Mutations in a nanobody designed against YwzG

The target is the bacterial putative DNA-binding protein YwzG.

Target sequence: MSNQSIDRDLKKGSAELLILSLLNGRQRHGYEIGKLIETRSKGALVFRVASLYPLLYKLEDRGWIQGRWVEKPGQRRRRYYRLTAAGRKILAERQVGWAAFVEAIRRITGAEYA

Starting nanobody, numbered sequentially along the chain: QWQLVESGGGLVQAGGSLRLSCTASGFTISSYGMGWYRQTAGNEREWVAFIDTDGYTAYADSVKGRFTISRDNAKNTVYLQMNSLKPEDTAVYYCAALQLGVSFIGEDDDYWGQGTPVTVSS

Backbone model:
Amino acid sequence: MSNQSIDRDLKKGSAELLILSLLNGRQRHGYEIGKLIETRSKGALVFRVASLYPLLYKLEDRGWIQGRWVEKPGQRRRRYYRLTAAGRKILAERQVGWAAFVEAIRRITGAEYA
Amino acid sequence: QWQLVESGGGLVQAGGSLRLSCTASGFTISSYGMGWYRQTAGNEREWVAFIDTDGYTAYADSVKGRFTISRDNAKNTVYLQMNSLKPEDTAVYYCAALQLGVSFIGEDDDYWGQGTPVTVSS
């Protein structure tokens, strides 16, 4: 199985989960989200800058995150994002689903009983 | 070899309209979210509009209500209809096929076109 195929499936299914997880209990700028994905994955994952606003706007339109503009004198506005109550619920559900999937795969592939 | 080619740019008076097209070759756009971006001299590239594979669309606040993104997967083409153009819409406009969100280091990057210039005169 190629790395590209697995990475594509992980990217499609997990990008939202990663963003929601990073916003759990803390609001963040979009740039900060991308940076944290890189640092916490030890450089294994890259958050594509071009995808930043499209994906965040989509999550916000679903009501899972909420943005607000913050201005500082002489600087561009930055949009802070936070998890909504609905976003927290979706995050929890997806984490449960992910845990169940990982456990099922472990049972199938980890047939070693020693 | 893949390619994205934008067309439809040009000079237009404020209040006018333009329709940009972006046609892909060497790959099919049907499985990609597609975006339009624009860039002025000395500034970073700015997101303008996005259309996902499921038909979801989103727009930058500065263009919402004036611009419409659409796609025709059979023609392997994405469009940007730009109405009520303003001088501040002057930029080079780029089309992109997006990997969306995150990817592993060393994977294929987003696909970008060469750009088509748009000038809106007052």

All structures and binding effects described here are computed, not measured.

1. The mutation S31E leaves predicted binding about the same. In CDR1, Ser31 hydrogen-bonds to target Arg8, whereas Glu31 only grazes it and forms no salt bridge despite the complementary charge. The starting nanobody remains the working design.

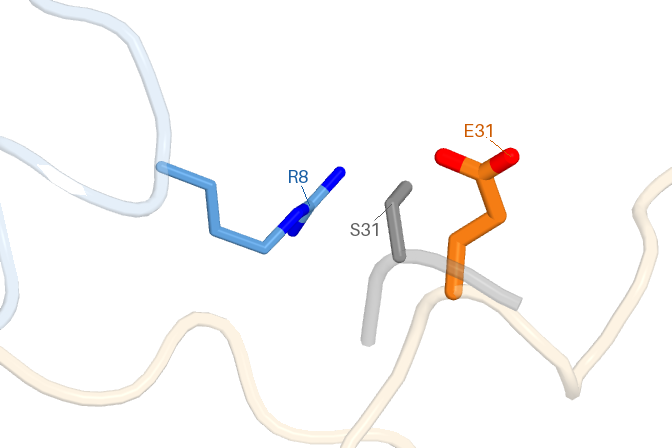
S31E beside Arg8, with the old side chain in gray, the new one in orange and the target in blue. Dashes in these pictures mark polar contacts in a single prediction; some don't hold up in repeat predictions, and the text doesn't count them.

2. Together, L98Y and V102F in CDR3 are expected to hurt and are not kept. Tyr98 rests against target Ala50, Ser51 and Pro54, which Leu98 hardly reaches. Val102 contacts target Leu18, Ile37 and Phe47; Phe102 loses Ile37 but adds Lys11, Ser14, Ala15 and Leu45. Binder Ser31, Trp47 and Tyr56 lose contacts, suggesting that the added bulk disturbs the fit elsewhere.

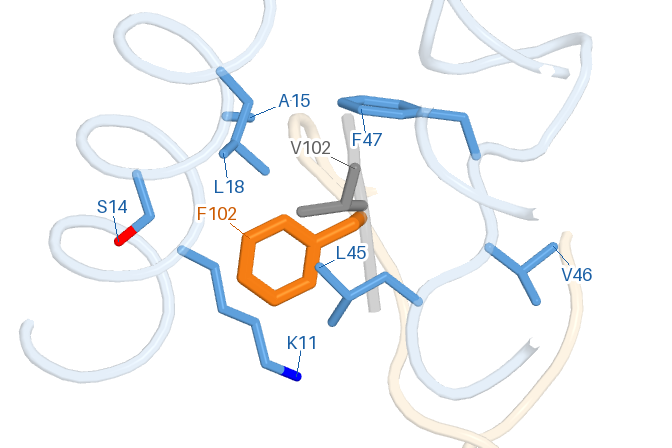
V102F with target residues including Ala15, Leu18, Leu45 and Phe47.

3. With V102P, computed binding is essentially unchanged, and valine stays. Proline trades target Leu18, Ile37 and Phe47 for Ala15 and Leu45, so this nonpolar patch appears to accept another compact hydrophobic residue.

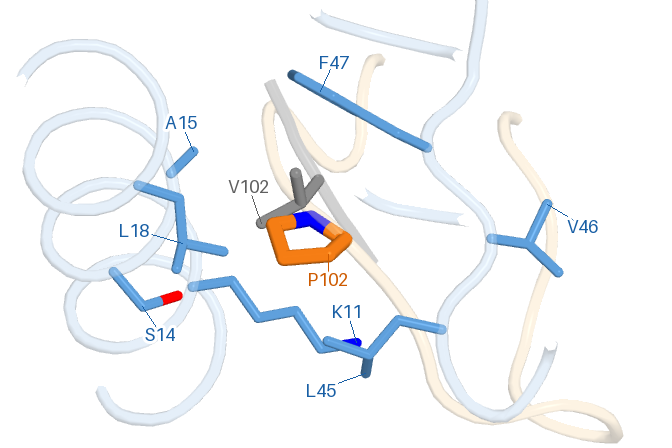
V102P near target Ala15, Leu18, Leu45 and Phe47.

4. The CDR3 pair F104D and D109R is disfavored by the calculation and dropped. Phe104's packing against target Leu45 disappears, as does Asp109's salt bridge to target Arg48. Either loss could be responsible: aspartate suits a nonpolar surface poorly, and arginine brings a like charge near Arg48.

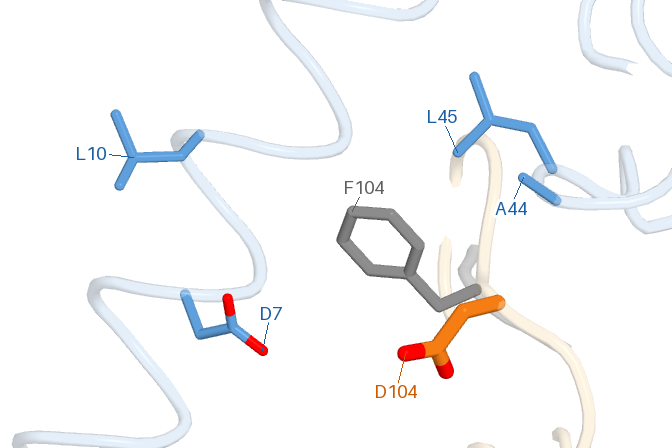
F104D with target Asp7, Leu10, Ala44 and Leu45.

5. Predicted binding is stronger with Y56F and Y59E in CDR2, and both enter the working design. Tyr56 hydrogen-bonds to target Asp61 and the backbone of Tyr57 and Lys58; Phe56 gives up those bonds but lies against the same residues. Position 59 only brushes target Tyr57 before and after. Elsewhere, binder Val102 gains contact with target Ala15, and binder Ser103 loses its hydrogen bond to target Arg48. The ring at 56 may matter more than the hydroxyl, but neither mutation can be credited alone.

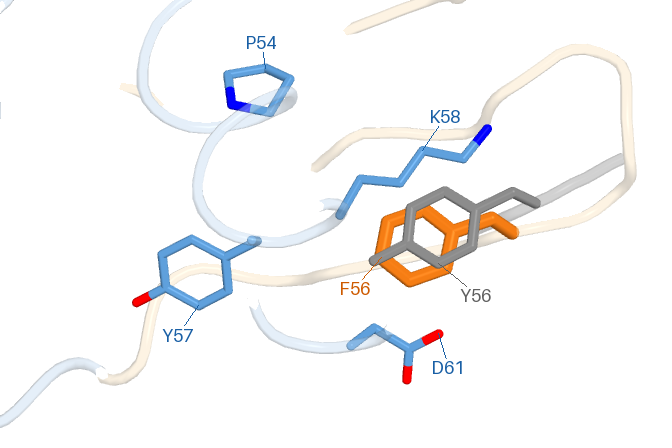
Y56F with target Pro54, Tyr57, Lys58 and Asp61.

6. Combining D52I with F56Y sends computed binding down sharply, and neither is retained. The variant cannot be placed reliably on the target, so its contacts are unknown. Isoleucine cannot reproduce the salt bridge from CDR2 Asp52 to target Lys58, a likelier cause than the return of a previously accommodated tyrosine.

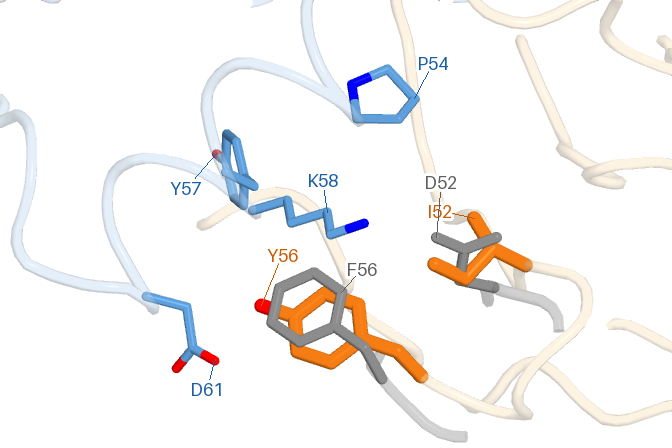
D52I and F56Y with target Pro54, Tyr57, Lys58 and Asp61.

7. The variant carrying F50V and A58L is expected to be a much weaker binder and is set aside. In the working design's CDR2, Phe50 sits against target Pro54 and Ala58 against target Tyr57. No dependable complex emerges after mutation. Valine may leave a gap, or leucine may crowd the target helix.

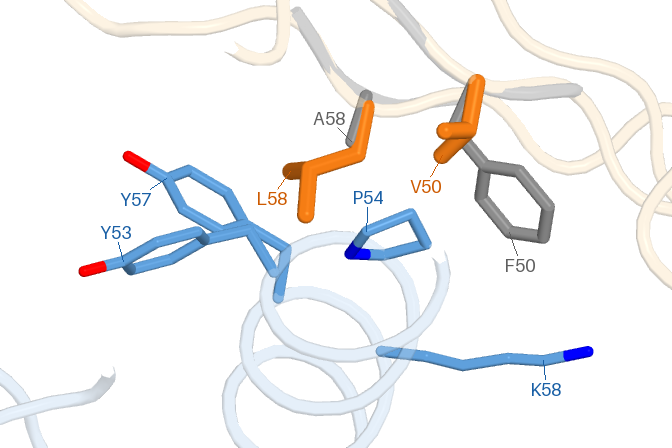
F50V and A58L overlaid on the working design's pose, with target Tyr53, Pro54, Tyr57 and Lys58.

8. Predicted binding is weaker with I105S and D109Y, so the working design stands. In CDR3, Ser105 preserves the backbone hydrogen bond to target Ala44 but loses isoleucine's packing against Gly43 and Val46. Tyr109 scarcely meets target Arg48, and the salt bridge is gone. Both losses may contribute.

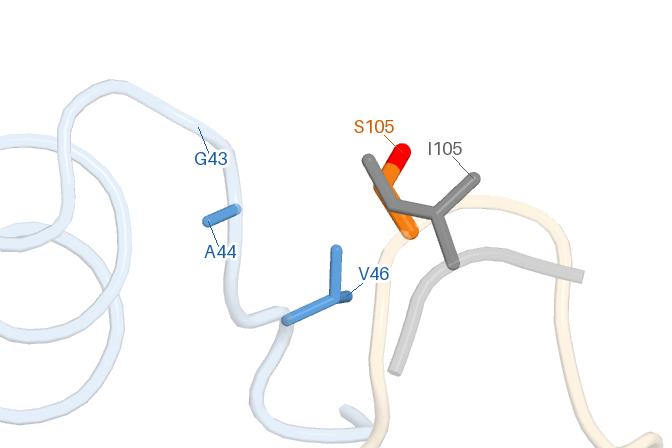
I105S with target Gly43, Ala44 and Val46.

9. The calculation strongly disfavors F56Q with L98N, and both are discarded. Phe56 lies against target Tyr57, Lys58 and Asp61, while Leu98 skims target Ala50, Ser51 and Pro54. Polar amides may replace these hydrophobic side chains poorly, although the variant's placement is too uncertain to show how.

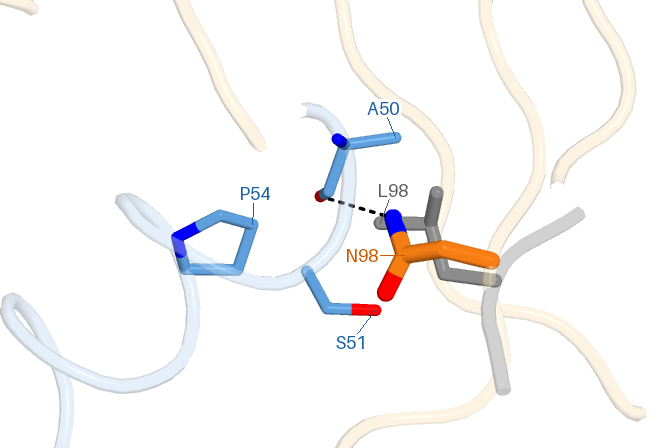
L98N with target Ala50, Ser51 and Pro54.

10. The neighboring CDR3 mutations L100Y and G101V are expected to hurt and are not adopted. Leu100 contacts target Ser51 and Leu55 and makes a backbone hydrogen bond to Ser51; Tyr100 lies against target Arg8 and Lys11 instead. Where glycine makes only glancing contact, Val101 meets target Phe47, Ser51 and Leu55 and bonds to the Arg48 backbone. The loop seems to rearrange, but the contacts do not explain the decline.

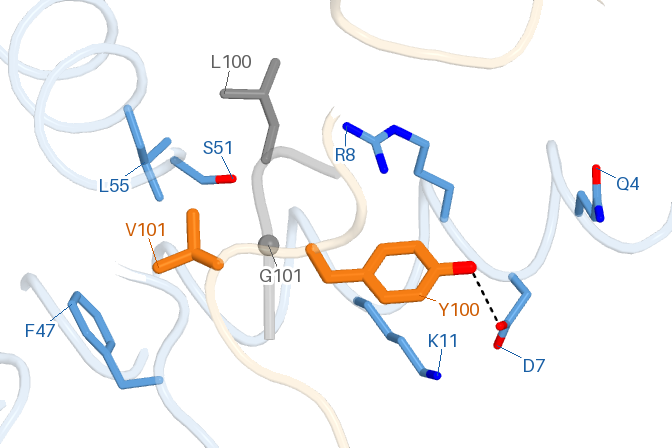
L100Y and G101V with target residues including Arg8, Lys11, Phe47, Ser51 and Leu55.

11. On its own, D52T makes predicted binding far weaker, and aspartate is retained. Neutral threonine cannot form Asp52's salt bridge with target Lys58, and no convincing bound arrangement is found. Together with trial 6, this suggests that the negative charge here is an anchor.

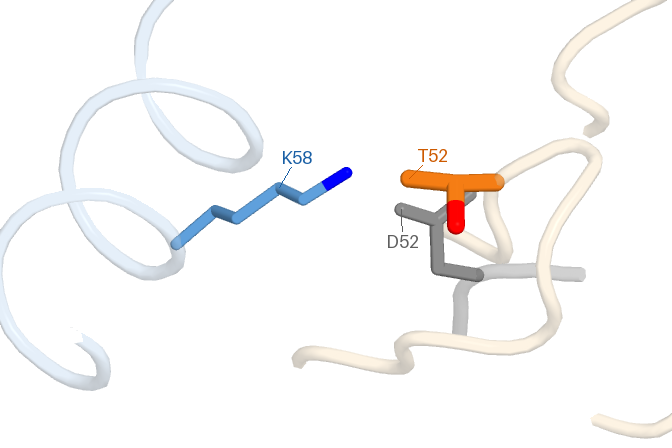
D52T beside target Lys58.

12. Computed binding goes down with D109F, which is not kept. The salt bridge to target Arg48 gives way to marginal contact with Lys11 and Arg48, and binder Val102 loses its packing against target Ala15. This single mutation supports the inference that losing Asp109 contributes in trials 4 and 8.

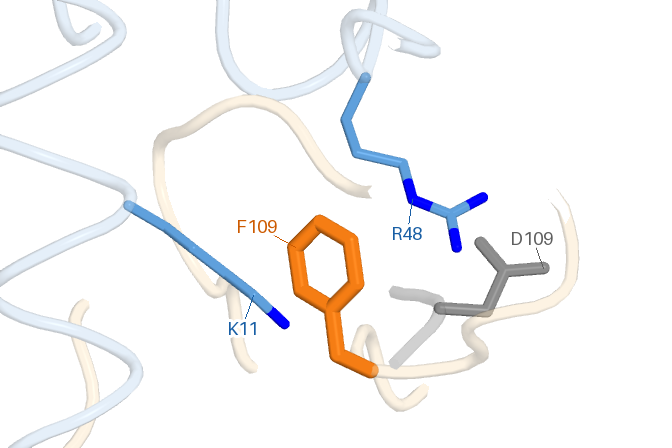
D109F with target Lys11 and Arg48.

13. Introducing V102D and F104N is expected to hurt greatly, and the working design is unchanged. Val102 covers target Ala15, Leu18 and Phe47, and Phe104 covers target Leu45. The variant has no reliable binding geometry, plausibly because charged and polar groups are costly to bury against this hydrophobic surface.

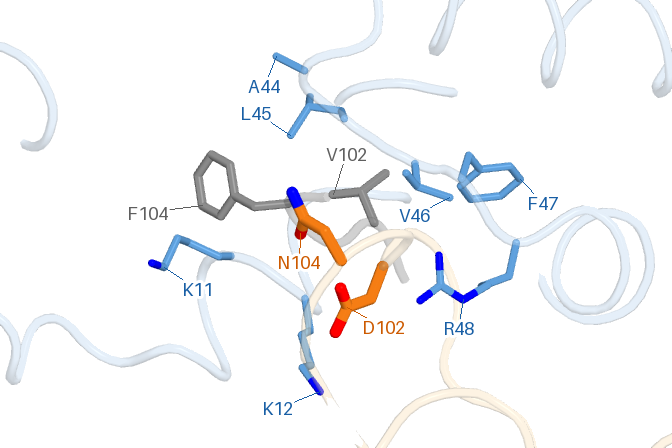
V102D and F104N overlaid on the working design's pose, near target Lys11, Leu45, Val46 and Phe47.

14. With F56I and D110P, the nanobody is expected to be a far weaker binder, and neither is carried forward. Isoleucine removes the ring that meets target Tyr57, Lys58 and Asp61. Asp110 has little contact with the target, but proline could distort the CDR3 backbone. Without a trustworthy model of the complex, both explanations stay open.

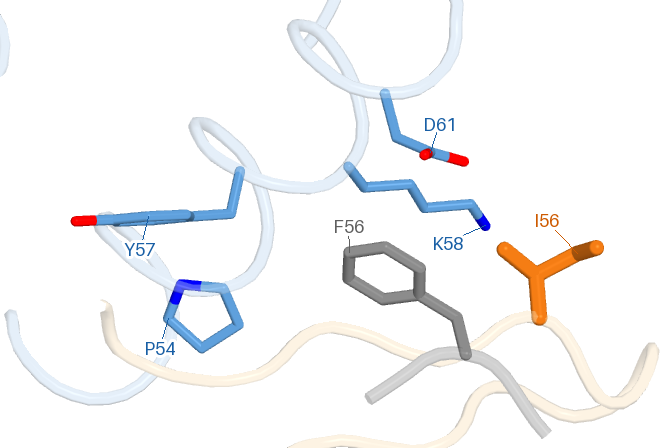
F56I with target Pro54, Tyr57, Lys58 and Asp61.

15. The single mutation V102S is heavily disfavored by the calculation and dropped. Small, polar serine replaces the valine that contacts target Ala15, Leu18 and Phe47, and the bound orientation becomes uncertain. Since proline is tolerated in trial 3, nonpolar character seems more important here than valine's exact shape.

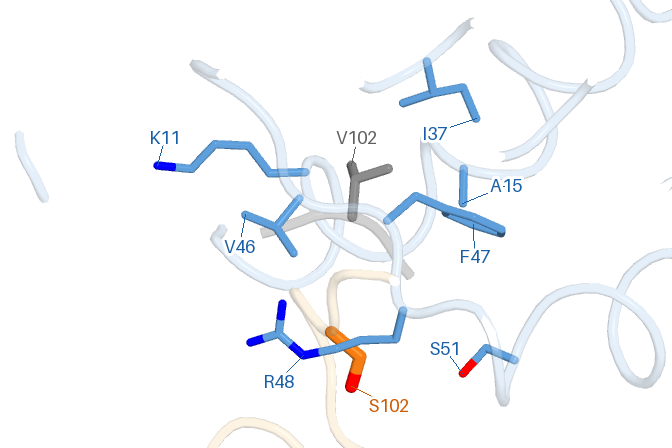
V102S overlaid on the working design's pose, near target Ala15, Ile37 and Phe47.

16. Pairing F56Y with D109Q weakens predicted binding, so both are left out. Tyr56 restores the hydrogen bonds to target Asp61 and the Tyr57 and Lys58 backbone, and binder Ser103 bonds to target Arg48 again. Neutral Gln109, however, hardly reaches Arg48. The lost salt bridge is a plausible cause, as in the other trials at 109, though tyrosine may also contribute.

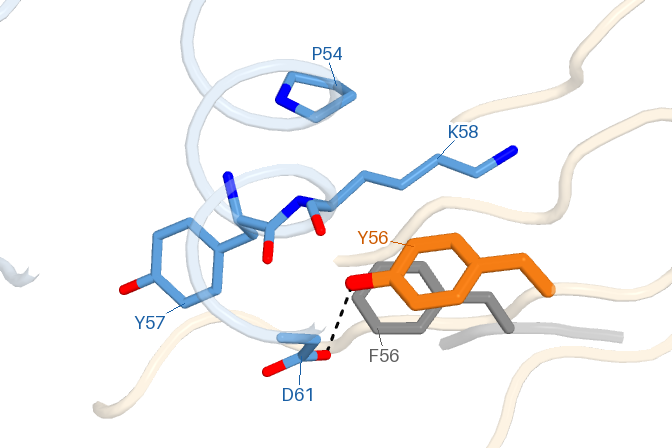
F56Y with target Pro54, Tyr57, Lys58 and Asp61.

17. Computed binding goes up with D110I, which joins the working design. Asp110 sits loosely by target Arg48, Ala50 and Ser51, whereas Ile110 packs against Arg48. Binder Leu98 also settles onto target Ala50 and Ser51, and binder Gln99 onto target Arg8, although Val102 loses target Leu18. Nonpolar packing along the arginine may be worth more here than a carboxylate that forms no salt bridge with it.

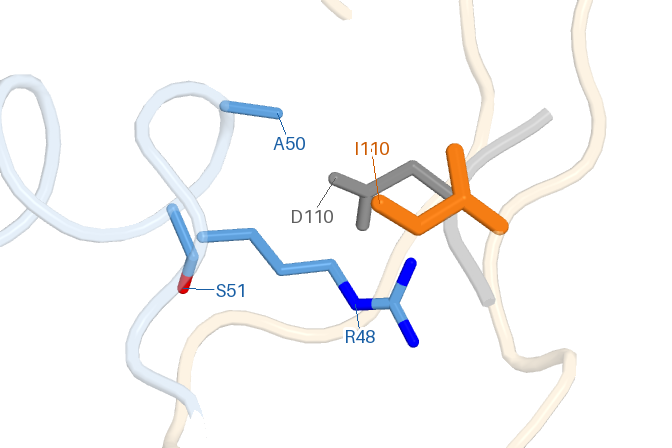
D110I with target Arg48, Ala50 and Ser51.

The best design carries Y56F, Y59E and D110I. It is expected to be a much stronger binder than the starting nanobody, and its interface is modeled with moderate confidence.

Final nanobody: QWQLVESGGGLVQAGGSLRLSCTASGFTISSYGMGWYRQTAGNEREWVAFIDTDGFTAEADSVKGRFTISRDNAKNTVYLQMNSLKPEDTAVYYCAALQLGVSFIGEDDIYWGQGTPVTVSS

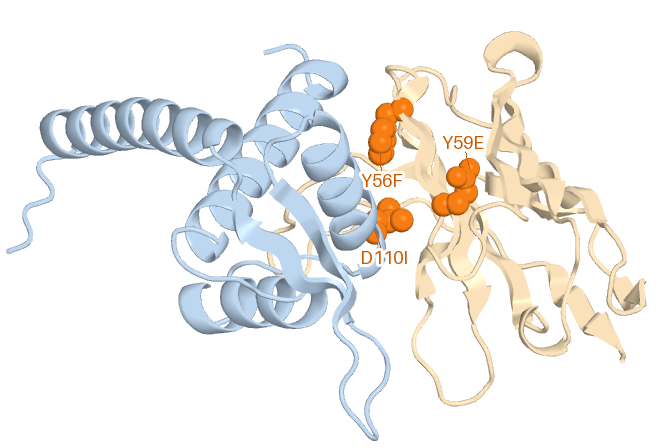
The final complex, with YwzG in pale blue, the nanobody in pale orange and the Y56F, Y59E and D110I side chains as orange spheres.

Against YwzG, the predictions favor a binder that combines well-placed acidic residues with hydrophobic packing. Single mutations give the clearest support for Asp52 opposite target Lys58, Asp109 opposite target Arg48, a compact nonpolar residue at 102 near target Ala15 and Phe47, and isoleucine over aspartate at 110. In the final model, Asp52 and Asp109 also reach target Lys12 and Lys11, respectively. Paired mutations suggest, less firmly, keeping an aromatic ring at 56 (best as phenylalanine alongside Glu59), Phe50 against target Pro54, hydrophobic side chains at 98, 100, 104 and 105, and small residues at 58 and 101. The calculations argue against removing the charge at 52 or 109, placing polar groups at 102, or enlarging CDR3 side chains merely to add contacts.